The target is an LRAT domain-containing protein.

Target sequence: MKNRLLDKIKVTQSNKKVLKNIVTPMLWAREKTSIHRHSSLLNKSYDFMQEPAIGALIYCQLGTAEHSGVYIGNKNVIDLNRKGEIKKVSLKEFTGNILSTDKDIFIPVMKHAMWPLGDENIAKEAFKNLAERRKYNLLDDNCHQFVAGCIIGNLENDCNFLFMVKEEFSKFLSVEESNIVWVRWKWYLS

Starting binder sequence: MRPLTRDQKYEMVRQVLAYVEEEHGVPADADRFFDEDGDLDLDEYEAYLRKFLDDETVDAIMAMLA

Computed backbone of the complex, before any changes:
Amino acid sequence: MKNRLLDKIKVTQSNKKVLKNIVTPMLWAREKTSIHRHSSLLNKSYDFMQEPAIGALIYCQLGTAEHSGVYIGNKNVIDLNRKGEIKKVSLKEFTGNILSTDKDIFIPVMKHAMWPLGDENIAKEAFKNLAERRKYNLLDDNCHQFVAGCIIGNLENDCNFLFMVKEEFSKFLSVEESNIVWVRWKWYLS
Amino acid sequence: MRPLTRDQKYEMVRQVLAYVEEEHGVPADADRFFDEDGDLDLDEYEAYLRKFLDDETVDAIMAMLA
Repeated sequence: MKNRLLDKIKVTQSNKKVLKNIVTPMLWAREKTSIHRHSSLLNKSYDFMQEPAIGALIYCQLGTAEHSGVYIGNKNVIDLNRKGEIKKVSLKEFTGNILSTDKDIFIPVMKHAMWPLGDENIAKEAFKNLAERRKYNLLDDNCHQFVAGCIIGNLENDCNFLFMVKEEFSKFLSVEESNIVWVRWKWYLS
Repeated sequence: MRPLTRDQKYEMVRQVLAYVEEEHGVPADADRFFDEDGDLDLDEYEAYLRKFLDDETVDAIMAMLA
């Protein structure tokens, strides 16, 4: 773990795309303004039963932190798990198999049009890495780094936080982050 | 790198604390480090992290949160 976080900060800081105006998440501002309320209402009003696109970045709450993976269709995900295994898993497994009452999966859709966003090449990269093993820790060798690796085509990257992976996903699709809406998928109701 | 939004700071703080909890067995609620206005108490958070993480790692984390 030595200087890997510092390397990731340097890479992220040298990537001028982080300096672009990402739509300011107004979660805190919604207590003081109505701007985020409109975005939040859109997400809640569209509790989508809709399946994500193949090759979508998806994530869920797992314990106190987010967990991410690559959607590959047919209610299956490829992720890097806490044991350091890159595996094809069910949505139940992806969300922790367990006691979590929040099993919703966040999926990316195009703002206004609401179609799912993804790219089959991201899924192909995930498949190439099936059954490989990696070190895992929540700070710098984690599920986010794996998903970013599938997006950029290099598992040796510094994208260890979800917001960094969202930036790489947006860049890969040539879609501004402000035009990507992360909606709740209630996959367990269908 | 542009400054992180409050939501991004919360996300990062939760992830780092989850790491500290797994490595050291000391749970911490992220909300304890944010004030009533939603601003991160950088000094309190930094002091907490230095109890568990090496200085180089803490410096890198705090640079992202600044």

All structures and binding outcomes here come from computation, and none has been measured.

## Trial 1: A18M

Carrying A18M, the modelled complex appears far less stable than that of the starting design, which remains the incumbent. In binder helix 1, A18 only grazes target T64, A65 and L138. The variant cannot be placed reliably, perhaps because methionine needs more room than this site offers.

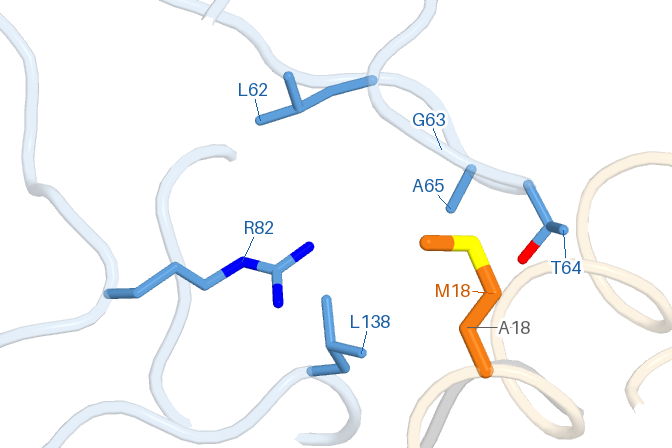
A18M overlaid on the earlier pose near target T64, A65 and L138, with the old side chain gray, the new one orange and target residues blue. Here and below, any dashes link polar atoms that lie close in one sampled model; the text counts only contacts that most of the models share.

## Trial 2: Q8Y

On the computed evidence, Q8Y is a large loss for binding. Q8, in helix 1, rests against target F163, whereas the variant has no dependable pose. Although tyrosine can pair with phenylalanine, its rigid ring may be too bulky here.

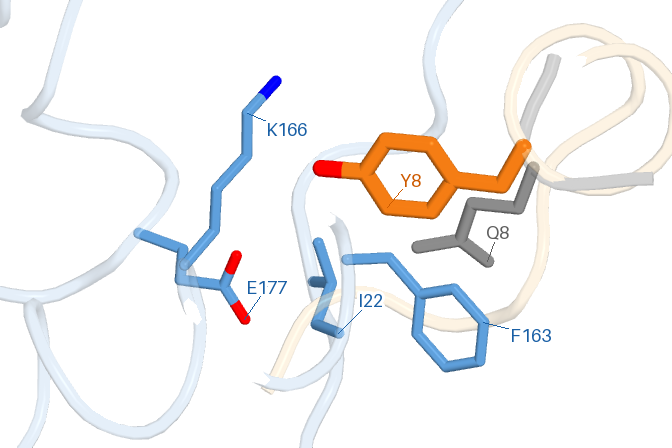
Q8Y overlaid on the earlier pose, with target I22, F163, K166 and E177.

## Trial 3: Q15M

Q15M is a large predicted loss for binding. From helix 1, Q15 hydrogen-bonds to the backbone of target L138 and N160 and contacts F161. The variant's placement is uncertain; methionine presumably gives up those bonds without adding enough packing to compensate.

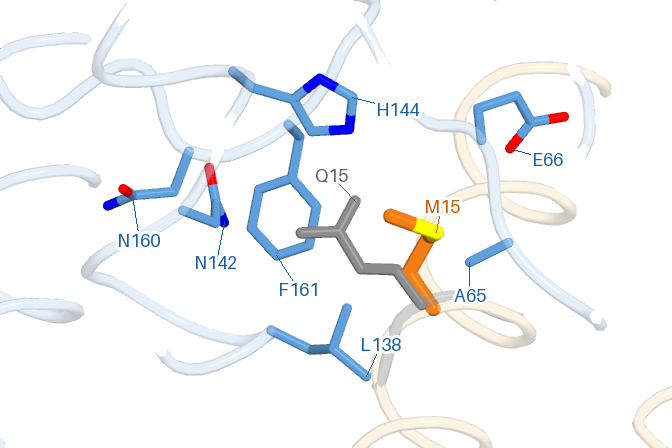
Q15M overlaid on the earlier pose, with target L138, H144, N160 and F161.

## Trial 4: A60I

The predicted outcome for A60I is a large loss of affinity. A60, in helix 3, touches target L6. No reliable pose emerges with isoleucine, whose larger, branched side chain may crowd that contact or suit the helix less well.

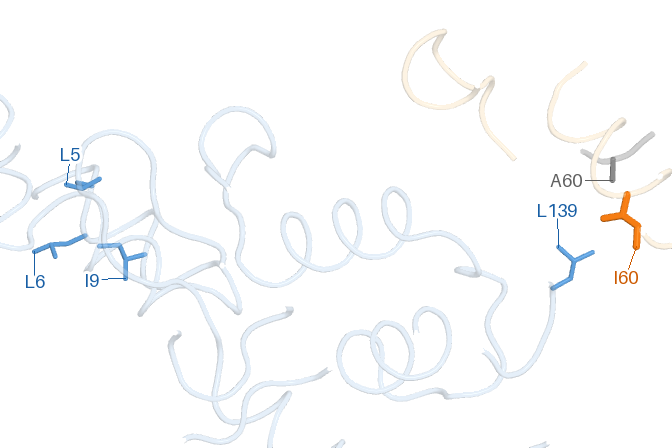
A60I with target L5, L6, I9 and L139.

## Trial 5: Y10R

For the Y10R variant, binding is expected to deteriorate. Y10, in helix 1, lies against target W28, but arginine finds no lasting partner. The binder shifts: its Q15 trades the hydrogen bond to target L138 for one to H144, M12 and V16 gain packing, and Y19 and A60 lose some. The cost cannot be assigned to any one contact.

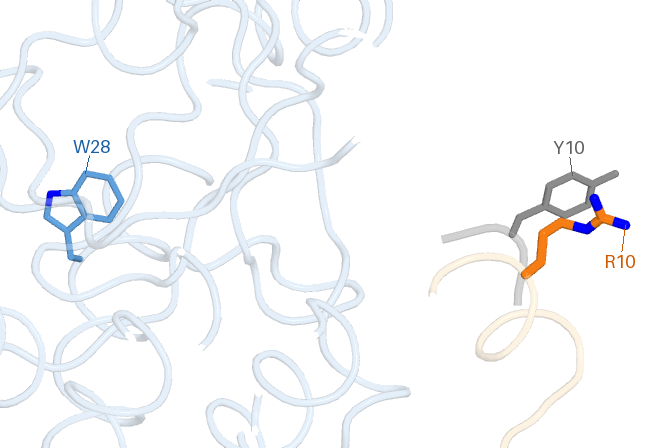
Y10R with target W28.

## Trial 6: E11D

Carrying E11D, the modelled complex appears less stable than the incumbent's. E11, in helix 1, touches target L162 and hydrogen-bonds to the F163 backbone, despite the like charge of target E66 nearby. Aspartate keeps the charge but may be too short to reach that backbone, although the variant's pose is too uncertain to confirm this.

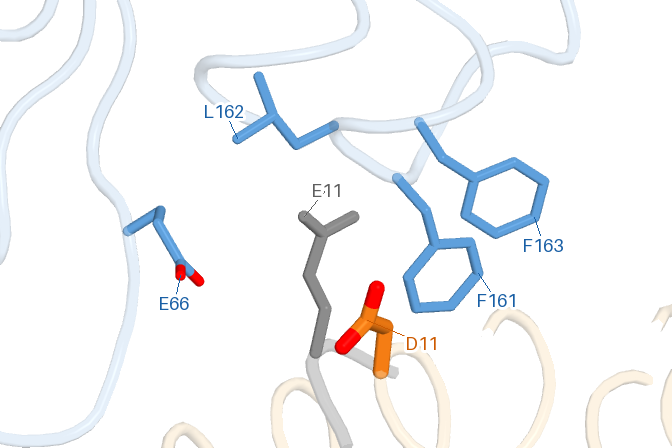
E11D with target E66, F161, L162 and F163.

## Trial 7: Q15F

Judging by the prediction, Q15F is a gain for binding, and it is carried forward. In place of glutamine's backbone hydrogen bonds, the ring nestles among target A65, L138, N142, C143, H144 and F161. A broad, rigid ring plausibly fills this pocket better than glutamine or flexible methionine.

The binder also moves, bringing its M12, V16 and Y19 against target F163, L138 and R82, respectively. The predicted gain comes despite losing the R14 hydrogen bond to target T64, the Y19 contact with target L139 and the E22 salt bridge to target R82.

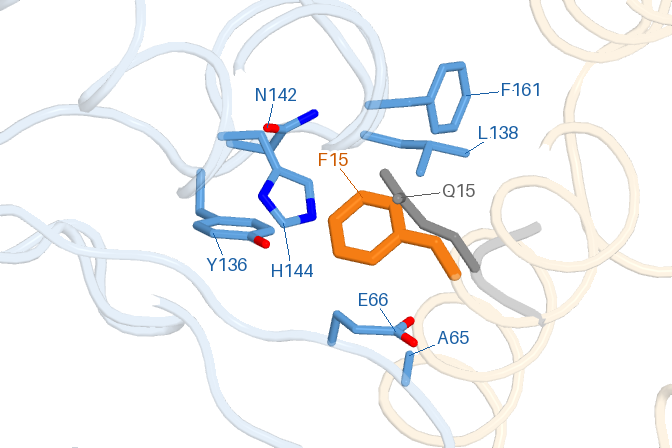
Q15F with target A65, L138, N142, H144 and F161.

## Trial 8: L4H

L4H is predicted to be about binding-neutral and is not retained. From the binder's N-terminal loop, both side chains contact target F163, suggesting that histidine can stand in for leucine. Elsewhere, binder A28 reaches target T64, while binder R2 loses its salt bridge to target E167.

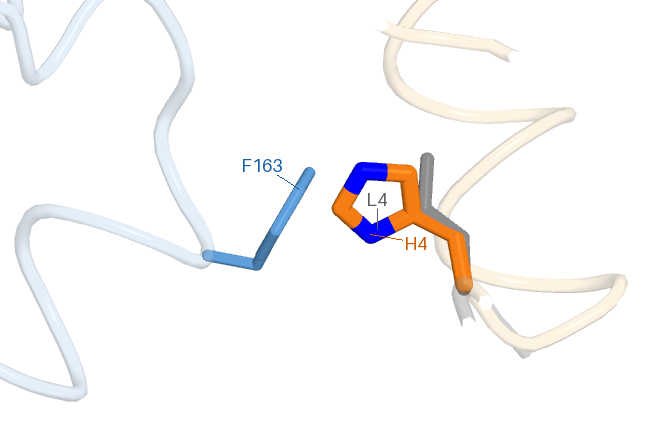
L4H with target F163.

## Trial 9: M12I

For M12I, the computed outcome is a loss of affinity. Both residues contact target F161 and F163 from helix 1, so the contacts alone do not explain the result. Unbranched methionine may simply conform better to the two rings.

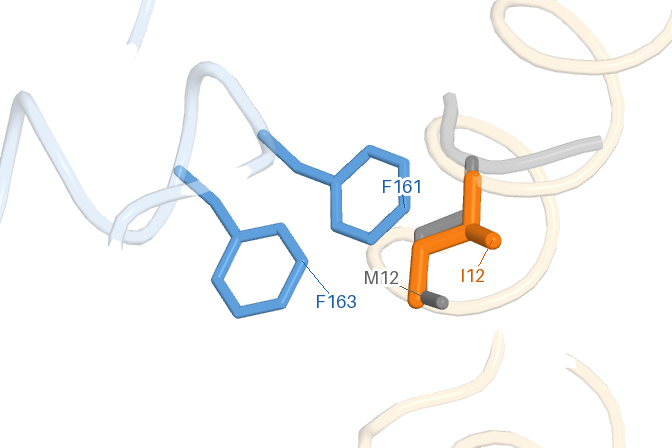
M12I with target F161 and F163.

## Trial 10: Y10R

For Y10R, now on the Q15F background, predicted binding deteriorates sharply. Neither tyrosine nor arginine holds a persistent target contact here. The pose changes, restoring the binder E22 salt bridge to target R82 but separating binder T57 from target L139. Direct contacts leave the loss unexplained; Y10 might instead support the binder's own fold.

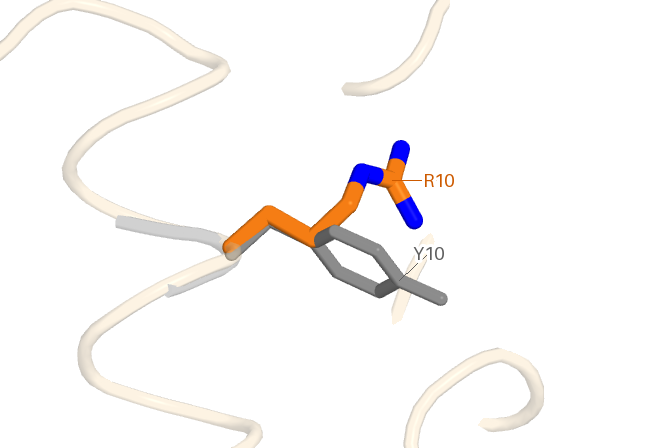
Y10R, with no target residue near enough to be drawn.

## Trial 11: Q8E

Carrying Q8E, the modelled complex appears more stable than the incumbent's, and the mutation is kept. Glutamate, close to glutamine in shape, preserves the contact with target F163 but sits near the like-charged target E167. That should be unfavorable, so the benefit may come from the accompanying shift, which sets binder Y19 against target N137 and binder A28 against target T64.

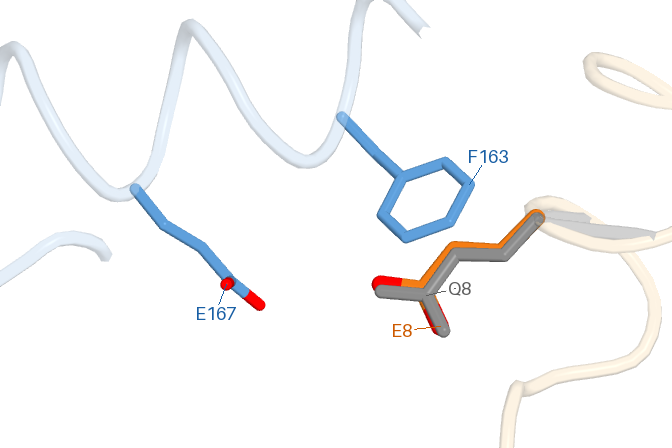
Q8E with target F163 and E167.

## Trial 12: I61L

As modelled, I61L is a gain for binding, and it joins Q8E/Q15F in the incumbent. I61, in helix 3, touches target L139; after a change of pose, leucine meets target F161 instead. Moving the branch point outward may let it reach this ring, which binder helix 1 also engages.

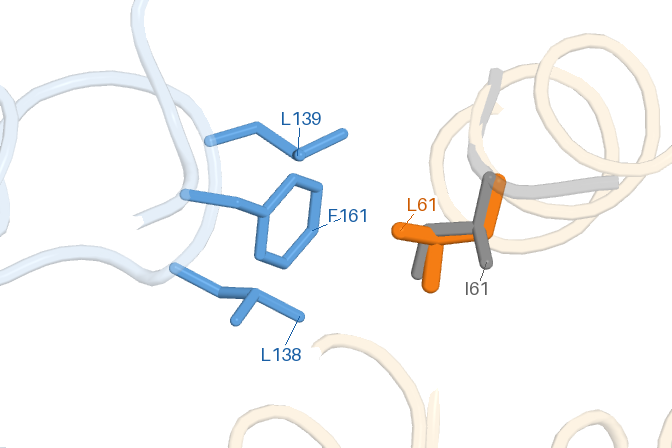
I61L with target L138, L139 and F161.

## Trial 13: M12L

M12L is a large computed loss for binding. M12 lies against target F161 and F163, and the leucine variant yields no trustworthy pose. Together with M12I, this suggests that hydrophobicity is insufficient and that methionine's reach or flexibility matters.

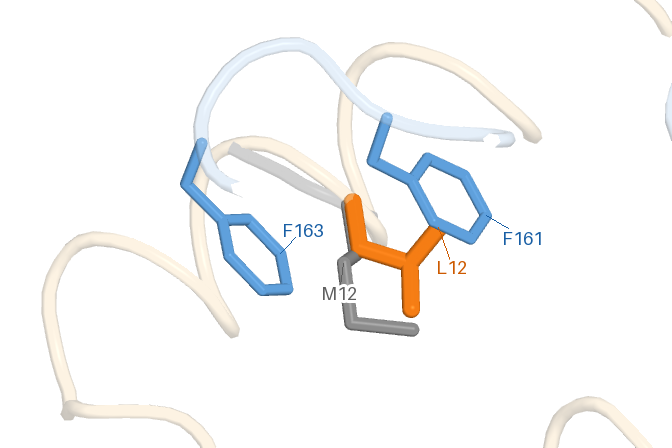
M12L overlaid on the earlier pose, with target F161 and F163.

## Trial 14: E11Y

The prediction for E11Y is a large loss of affinity. In the incumbent, E11 contacts target L162 and F163 and hydrogen-bonds to the backbone of both. The variant's placement is unresolved. Since aspartate also scores worse, the site probably needs a carboxylate at glutamate's length.

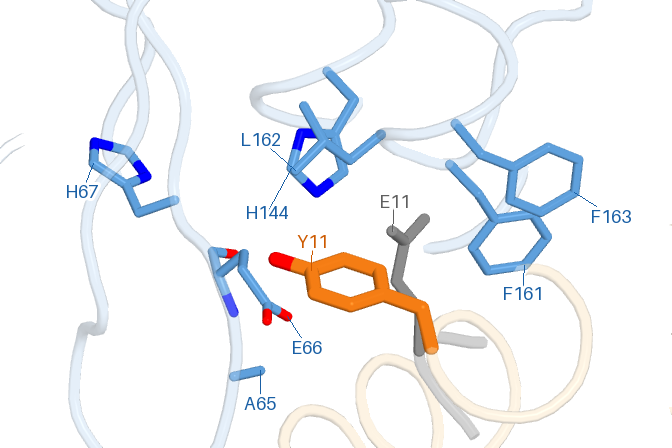
E11Y overlaid on the earlier pose, with target E66, H144, L162 and F163.

## Trial 15: L4A

For the L4A variant, binding is expected to deteriorate greatly. L4 leans on target F163, and no convincing pose is found with alanine. Given that histidine is tolerated, this loop position seems to need enough bulk to reach the ring.

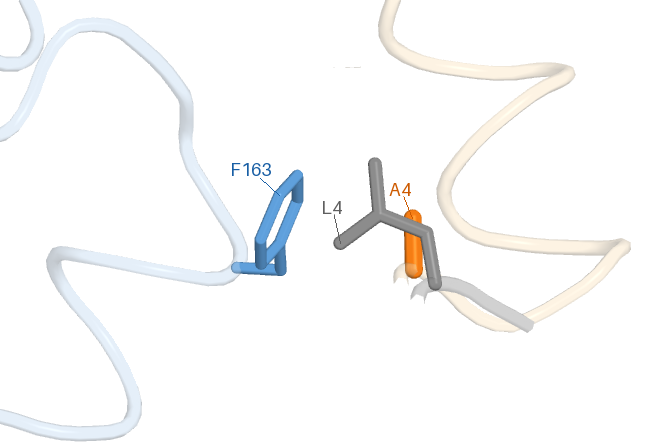
L4A overlaid on the earlier pose, with target F163.

## Trial 16: E22R

Carrying E22R, the modelled complex appears far less stable than the incumbent's. E22, in helix 1, rests against target R82. Arginine keeps that contact but brings two positive charges together. Repulsion may drive the accompanying shift, in which binder Y19 leaves target N137 and binder L61 leaves target F161.

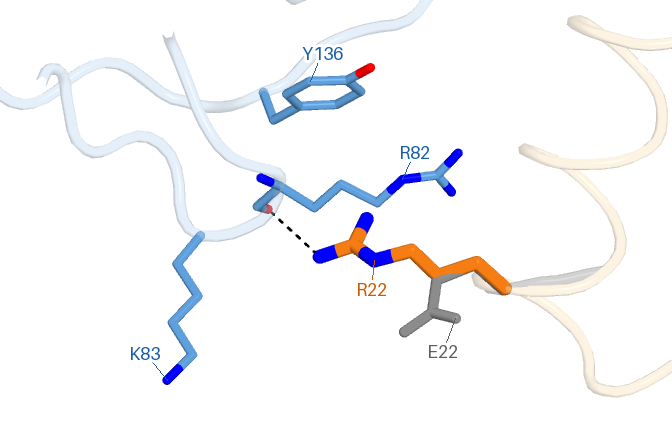
E22R with the old binder overlaid on the new pose, showing target R82, K83 and Y136.

## Final design

The best design carries Q8E/Q15F/I61L. It is predicted to bind far better than the starting design, and its interface is modelled with confidence.

Final binder sequence: MRPLTRDEKYEMVRFVLAYVEEEHGVPADADRFFDEDGDLDLDEYEAYLRKFLDDETVDALMAMLA

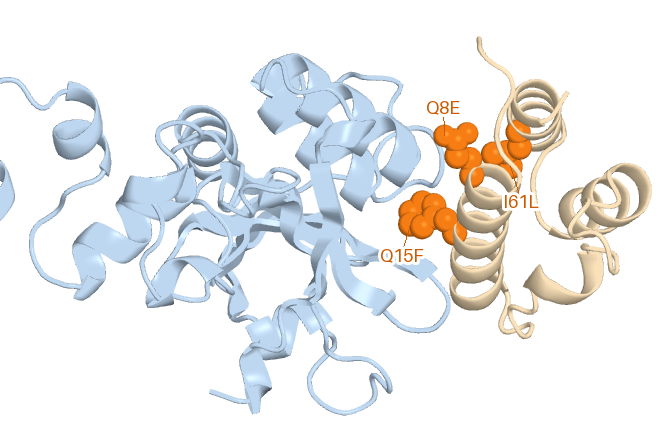
The whole final complex, with the target pale blue, the binder pale orange and the Q8E/Q15F/I61L side chains as orange spheres.

## What the predictions favor

The predictions favor a binder that surrounds target F161 and F163. Binder M12 spans both rings and fares better than either branched replacement. L4 and E8 cover target F163, with histidine also acceptable at position 4, while V16, L61 and M64 cover target F161. Position 15 favors phenylalanine in the pocket lined by target A65, L138 and H144, and position 11 favors glutamate for hydrogen bonds to the target L162 and F163 backbone.

Around this core, binder Y19 lies along target Y136 to L138. Binder R2, R14 and E23 form salt bridges with target E167, E66 and R82, respectively, although none of these four binder positions is tested by mutation.

The predictions disfavor enlarging A18 to methionine or A60 to isoleucine, trimming L4 to alanine, shortening E11, and placing tyrosine at position 8 or 11 or methionine at position 15. They also argue against arginine in place of Y10, and against positive charge at position 22, beside target R82.